# Shaping a minibinder for a Pseudomonas histidine kinase

The target is a histidine kinase from Pseudomonas: MLNGNEWQQLHAEFLSDTQTLMCRADECLSHLELISDDRDAMECLLTTLQHIAGEADTHGVETVSGFARQLRYLLYFAHAAGQLQPKALHTLKCCFELMAWQLELIDPQTGSLALDDCEQRDLLDAFACQCGAGTRAHNVAVNPGWTVSGGKYDGLAPERADHREAP

The starting binder: SPEERERRFFEELTARLREELIEVYEMYRRGDPGWSERLREVLEEHRREIAGYSSELARLHRAFLDRLDRQRRKLASR

In silico complex, binder last:
């Protein structure tokens, strides 16, 4: 029986690939700080989030996969609407910072992530509000990936989801 | 056996590192400006504790510490 970094050794390609994807995201975010409507950087971020979500899903890291997928959903509509406002870009950067932490906090023995999703939800809600719900007539961000297909949330918001209330 | 003792040592070291990382993450989340220095201290302590080992387990643990340090510097520069 292997001990210590068993999961990490078995999934080394996943860890290396996600590090590369996070570096790419950082580059795209830097471009957006300089050119707020850089459509190539936005499309790169969308593709990068899709790849992160797929890699995490394939390797059973559902918390990261769900986060990346929901963030991509919101970013897709923000991209269609044009440039990101400065506060939305800041929140987006915070989302990627949280994702970077989550990737480093994966248990190297089991591949599990023992963090609740409260911060993910807070950041996603803030980003959705800043991208449309708080400043625009259309309010599609109010219902993002919390209730739609493509994630583990089958048709309902993560209401009393996995934040563990005390028994 | 010496090999079993070393394996158990690295298991315990990895479990401790995970607990320390969760604590650093909680500092980071709260906006505690000391998170980066705390993580640097954690990584240095782990490097000292494994300095006498040349096994595959030590190599893997050291590579993990190096990756964490790169991520620390990246996040601290934002």

All structures here are computed, so every effect on binding is a prediction rather than a measurement.

## Binder helix 3 and the target's loops

Problem: Does glutamate in place of the binder's Lys74 reduce predicted binding?

Solution: No, binding holds in the model. On helix 3, Lys74 forms a salt bridge with target Asp26, whereas glutamate finds no lasting partner. That bridge apparently contributes little. A tie is not carried forward, so the start remains the best design so far.

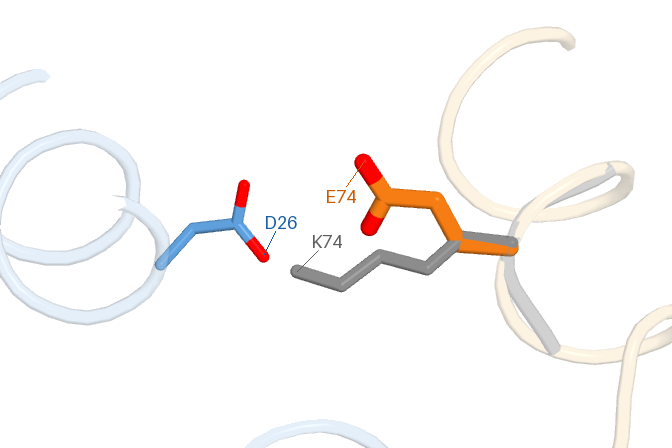
Glutamate in place of Lys74 near target Asp26, with the old side chain overlaid in gray, the new one in orange and the target's residue in blue. Dashes in these pictures mark polar contacts in a single prediction; some don't hold up in repeat predictions, and the text doesn't count them.

Problem: Does the design with glutamate in place of Arg67 lose predicted affinity?

Solution: Yes, it is expected to bind more weakly, and the swap is dropped. Arg67, on helix 3, rests against target Gln19 and pairs with Glu104. Glutamate cannot be placed reliably, but losing the bridge and bringing two negative charges together could account for the result.

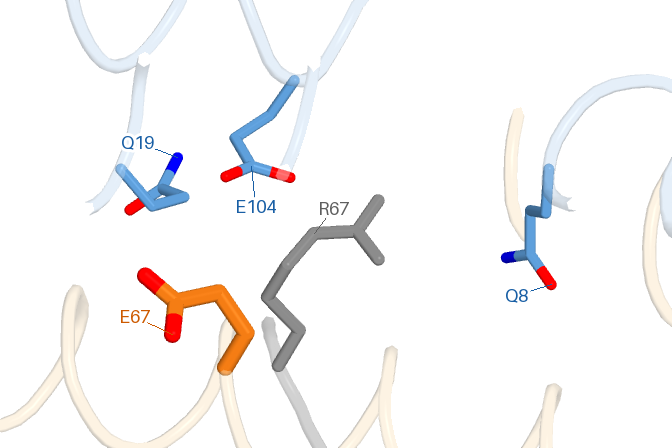
Glutamate in place of Arg67, with target Gln8, Gln19 and Glu104.

Problem: Can you tell whether leucine in place of Thr14 loses or gains affinity?

Solution: Neither is predicted, so threonine stays. This helix 1 position trades contact with target Pro108 for Trp7, while binder Phe64 picks up target Leu15. The two arrangements seem to be worth about the same.

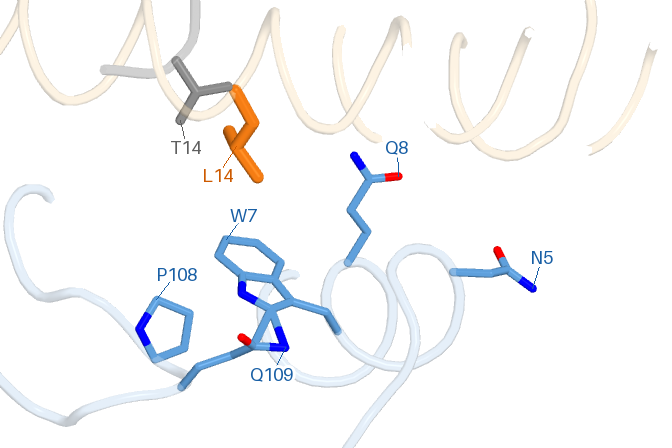
Leucine in place of Thr14, with target Trp7 and Pro108.

Problem: Does histidine in place of Gln71 reduce binding?

Solution: No, predicted binding holds, and glutamine stays. Gln71, on helix 3, only grazes target Ala100, while histidine lies against target Glu104 and hydrogen-bonds to it. Elsewhere, binder Tyr28 loses its hydrogen bond to target Glu97, and binder Lys74 its packing against Asp26. The gains and losses may cancel.

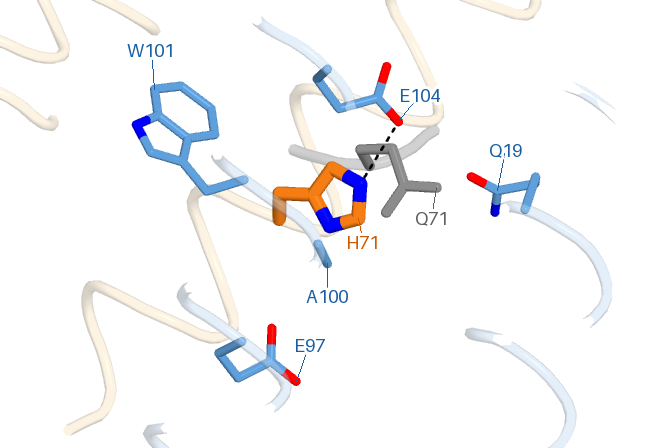
Histidine in place of Gln71, with target Glu97, Ala100 and Glu104.

Problem: Does the design with asparagine in place of Lys74 lose affinity?

Solution: No, computed affinity is preserved, and the start stands. The shorter, neutral side chain gives up the bridge to target Asp26, while binder Arg67 gains contact with target Leu15. Two different swaps now suggest that this bridge is dispensable.

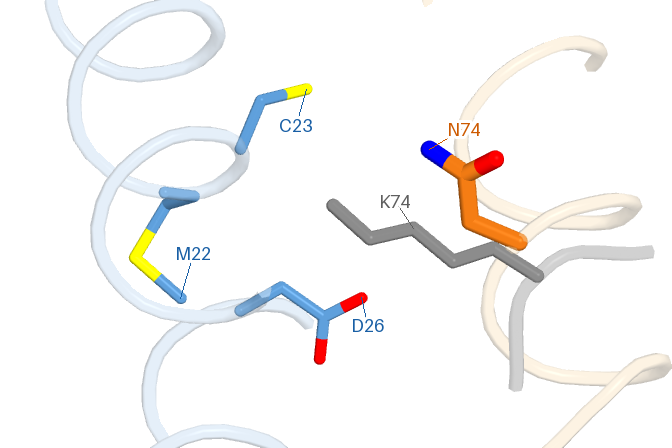
Asparagine in place of Lys74, with target Met22, Cys23 and Asp26.

Problem: Would you expect lysine in place of Leu68 to lose or gain affinity?

Solution: The prediction shows neither, so leucine stays. Leu68, on helix 3, leans against target Glu104. A positive charge there might seem attractive, but the lysine's position is uncertain, and the contacts do not explain the tie.

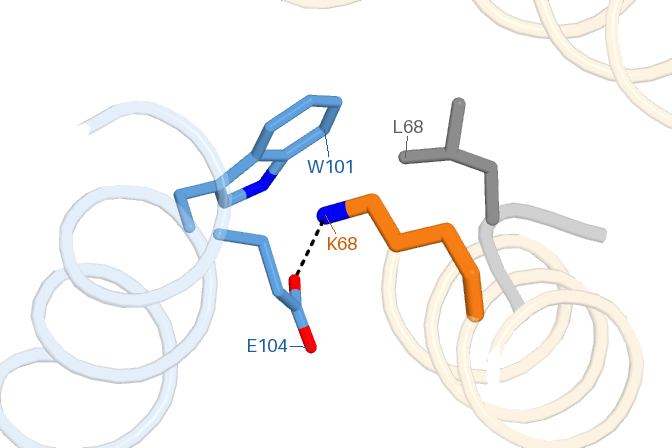
Lysine in place of Leu68, with target Trp101 and Glu104.

## The arginines of binder helix 1

Problem: Does tryptophan in place of Arg29 reduce binding?

Solution: Yes, it reduces predicted binding and is set aside. Arg29 lies against target Glu119 and forms a salt bridge with it. The model leaves tryptophan's placement unresolved, but a bulky, neutral ring is probably a poor substitute for a positive charge here.

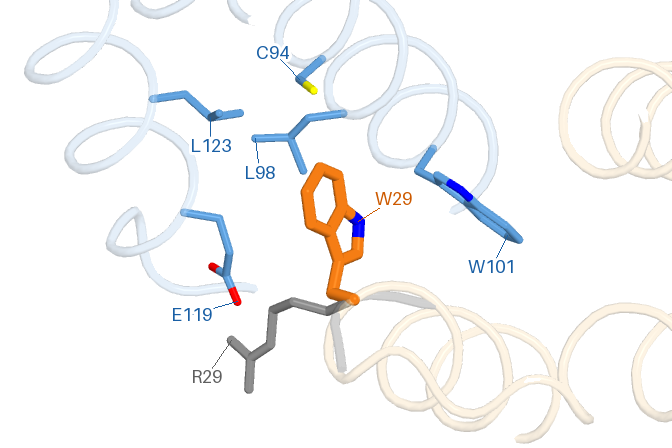
Tryptophan in place of Arg29, with target Leu98, Trp101 and Glu119.

Problem: Does the design with glutamate in place of Arg7 lose affinity?

Solution: No, it gains predicted affinity and becomes the best design so far. Arg7 touches target Asn3, whereas glutamate only brushes target Met1, and binder Lys74 loses its packing against Asp26. These contacts do not explain the gain. Glu7 is carried forward.

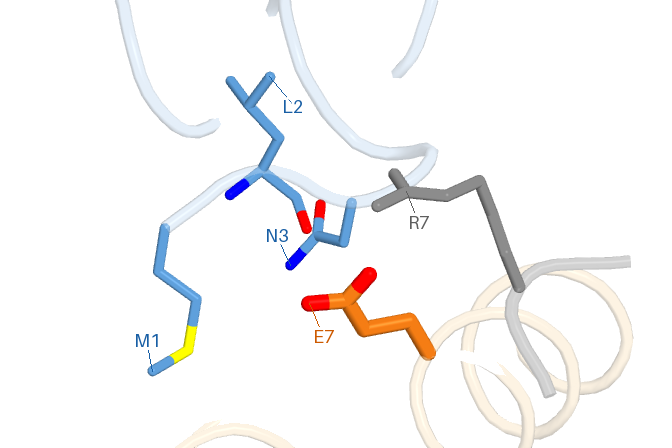
Glutamate in place of Arg7, with target Met1, Leu2 and Asn3.

Problem: Against this Glu7 design, does lysine in place of Arg18 lose or gain affinity?

Solution: It loses affinity in the prediction and is not kept. Arg18 rests on Asp107 in a target loop, while lysine has no dependable placement. Both are positive, so charge alone seems insufficient at this position.

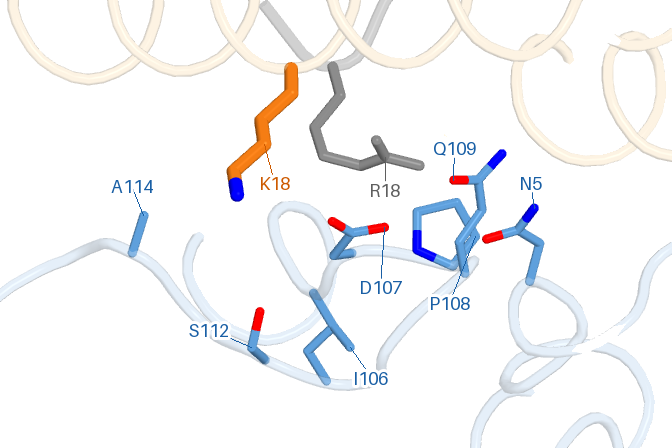
Lysine in place of Arg18, with target Ile106, Asp107 and Pro108.

Problem: Does tyrosine in place of Arg29 reduce binding?

Solution: Yes, predicted binding falls sharply, so arginine stays. In the best design so far, Arg29 forms a salt bridge with target Asp116 and touches Glu119. Tyrosine's contacts are uncertain, but both aromatic swaps remove a positive charge beside these acidic residues, a likely shared cause of their losses.

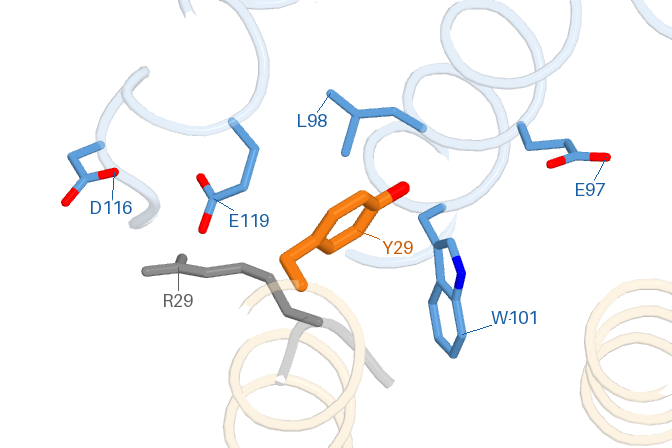
Tyrosine in place of Arg29, with target Trp101, Asp116 and Glu119.

Problem: Does the design with histidine in place of Arg18 lose affinity?

Solution: No, it makes a large predicted gain. Where arginine meets only target Asp107, histidine nestles against Leu105, Asp107 and Pro108. Its compact, flat ring plausibly fits the start of this loop better than the long, flexible chain of arginine or lysine. His18 joins Glu7 in the best design so far.

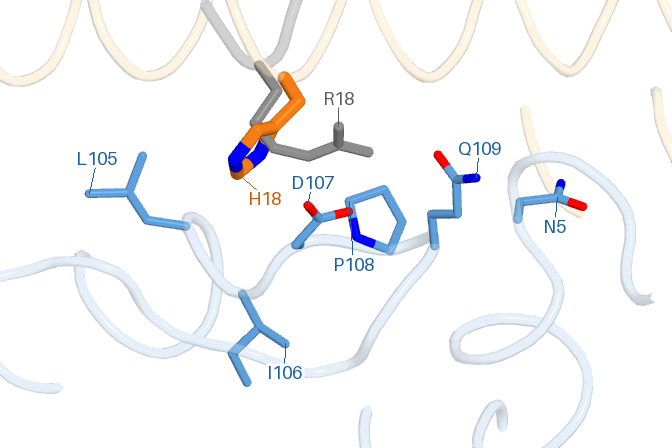
Histidine in place of Arg18, with target Leu105, Asp107 and Pro108.

## The target surface from Ala100 to Pro108

Problem: Can you tell whether leucine in place of Val24 loses or gains affinity?

Solution: It loses computed affinity, and valine stays. Val24, on helix 1, sits against target Trp101, yet the larger leucine hardly meets that ring. Leucine branches farther from the backbone, and that shape may fit less well despite the extra carbon.

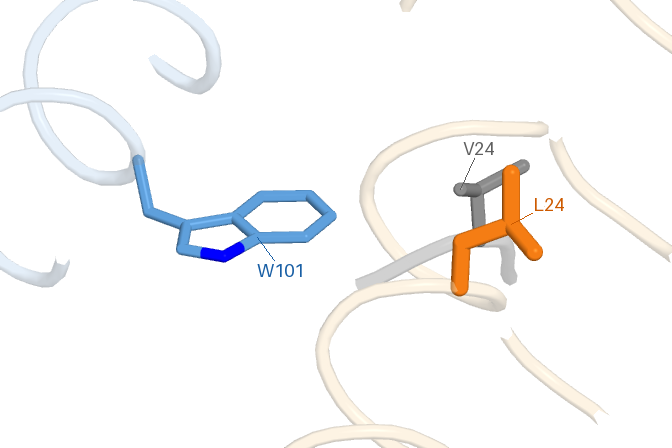
Leucine in place of Val24, with target Trp101.

Problem: Does leucine in place of Gln71 reduce binding?

Solution: No, it increases predicted binding. In the best design so far, Gln71 hydrogen-bonds to target Glu104. Leucine instead settles against target Ala100 and Trp101, and binder Arg70 gains a hydrogen bond to target Gln19. Covering this nonpolar patch seems worth more than bonding to Glu104, consistent with histidine's earlier tie. Leu71 is carried forward with Glu7 and His18.

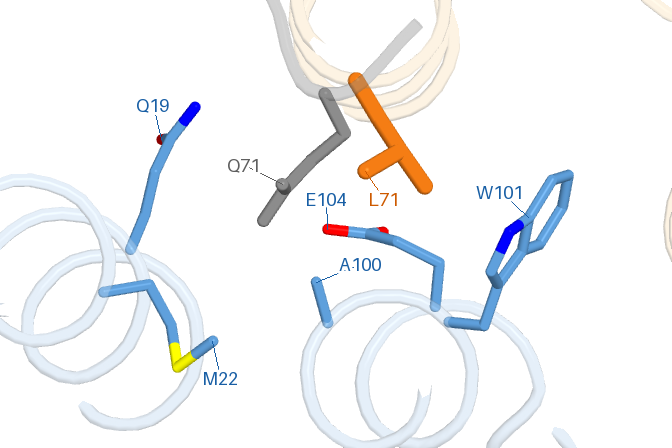
Leucine in place of Gln71, with target Gln19, Ala100, Trp101 and Glu104.

Problem: Does the design with valine in place of Thr14 lose affinity?

Solution: No, modelled affinity is preserved, and threonine stays. These similarly shaped side chains both touch target Pro108, and a new contact between binder Arg78 and target Glu97 brings no clear benefit. As with leucine here, losing the hydroxyl appears to matter little.

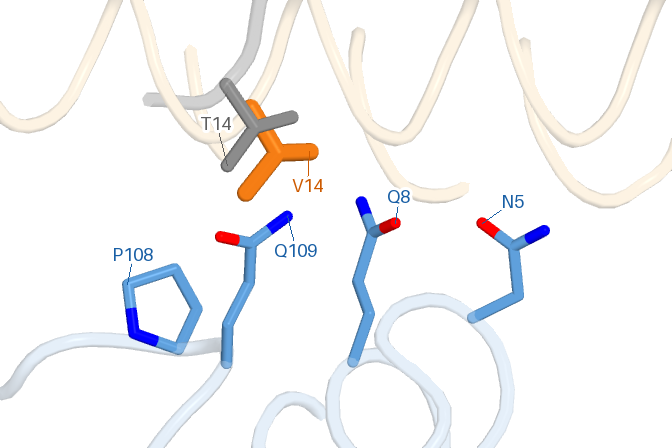
Valine in place of Thr14, with target Pro108 and Gln109.

Problem: Would you expect histidine in place of Arg67 to lose or gain affinity?

Solution: It loses a great deal of predicted affinity and is dropped. Arg67 touches target Leu15 and Gln19 and forms a salt bridge with Glu104. Histidine touches and hydrogen-bonds to both Gln19 and Glu104, while binder Phe64 takes up Leu15, but the salt bridge is gone. Together with the glutamate swap, this suggests that the position needs a long, positive side chain.

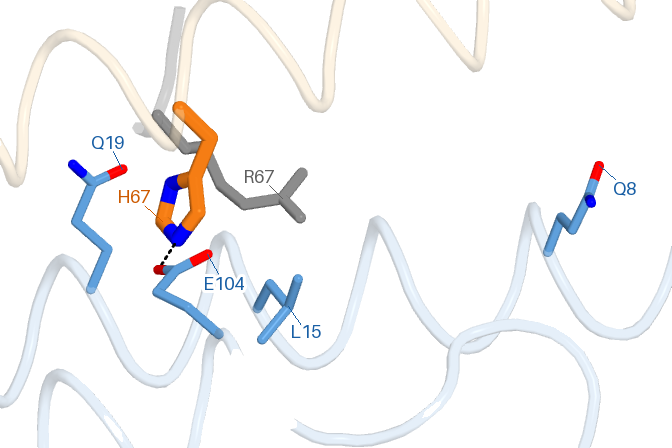
Histidine in place of Arg67, with target Leu15, Gln19 and Glu104.

## The whole interface

The best design overall has glutamate in place of Arg7, histidine in place of Arg18 and leucine in place of Gln71. It is predicted to bind far better than the start, and its interface is modelled with confidence.

Its sequence: SPEEREERFFEELTARLHEELIEVYEMYRRGDPGWSERLREVLEEHRREIAGYSSELARLHRAFLDRLDRLRRKLASR

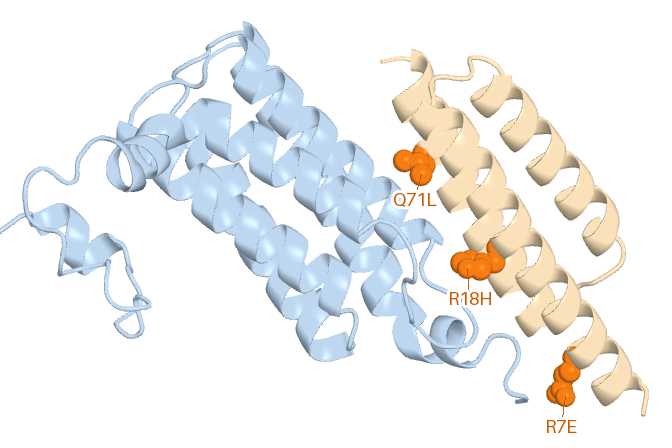
The final complex, with the target in pale blue, the binder in pale orange and the changed side chains Glu7, His18 and Leu71 as orange spheres.

What does this target want from a binder? The predictions favor nonpolar and aromatic side chains around target Trp101, which meets binder Tyr25, Tyr28, Trp35, Leu71 and Leu75. Of those positions, only 71 is varied here, and it prefers leucine to glutamine. They also favor histidine at binder position 18, against target Leu105, Asp107 and Pro108, and glutamate at position 7, for reasons the contacts leave open.

The predictions favor keeping binder Arg67, opposite target Glu104, and Arg29, opposite target Asp116 and Glu119. Binder positions 14, 68 and 74 tolerate the swaps tried, even where a salt bridge is lost. The swaps to avoid, by these predictions, are glutamate or histidine at 67, tryptophan or tyrosine at 29, lysine at 18 and leucine at 24.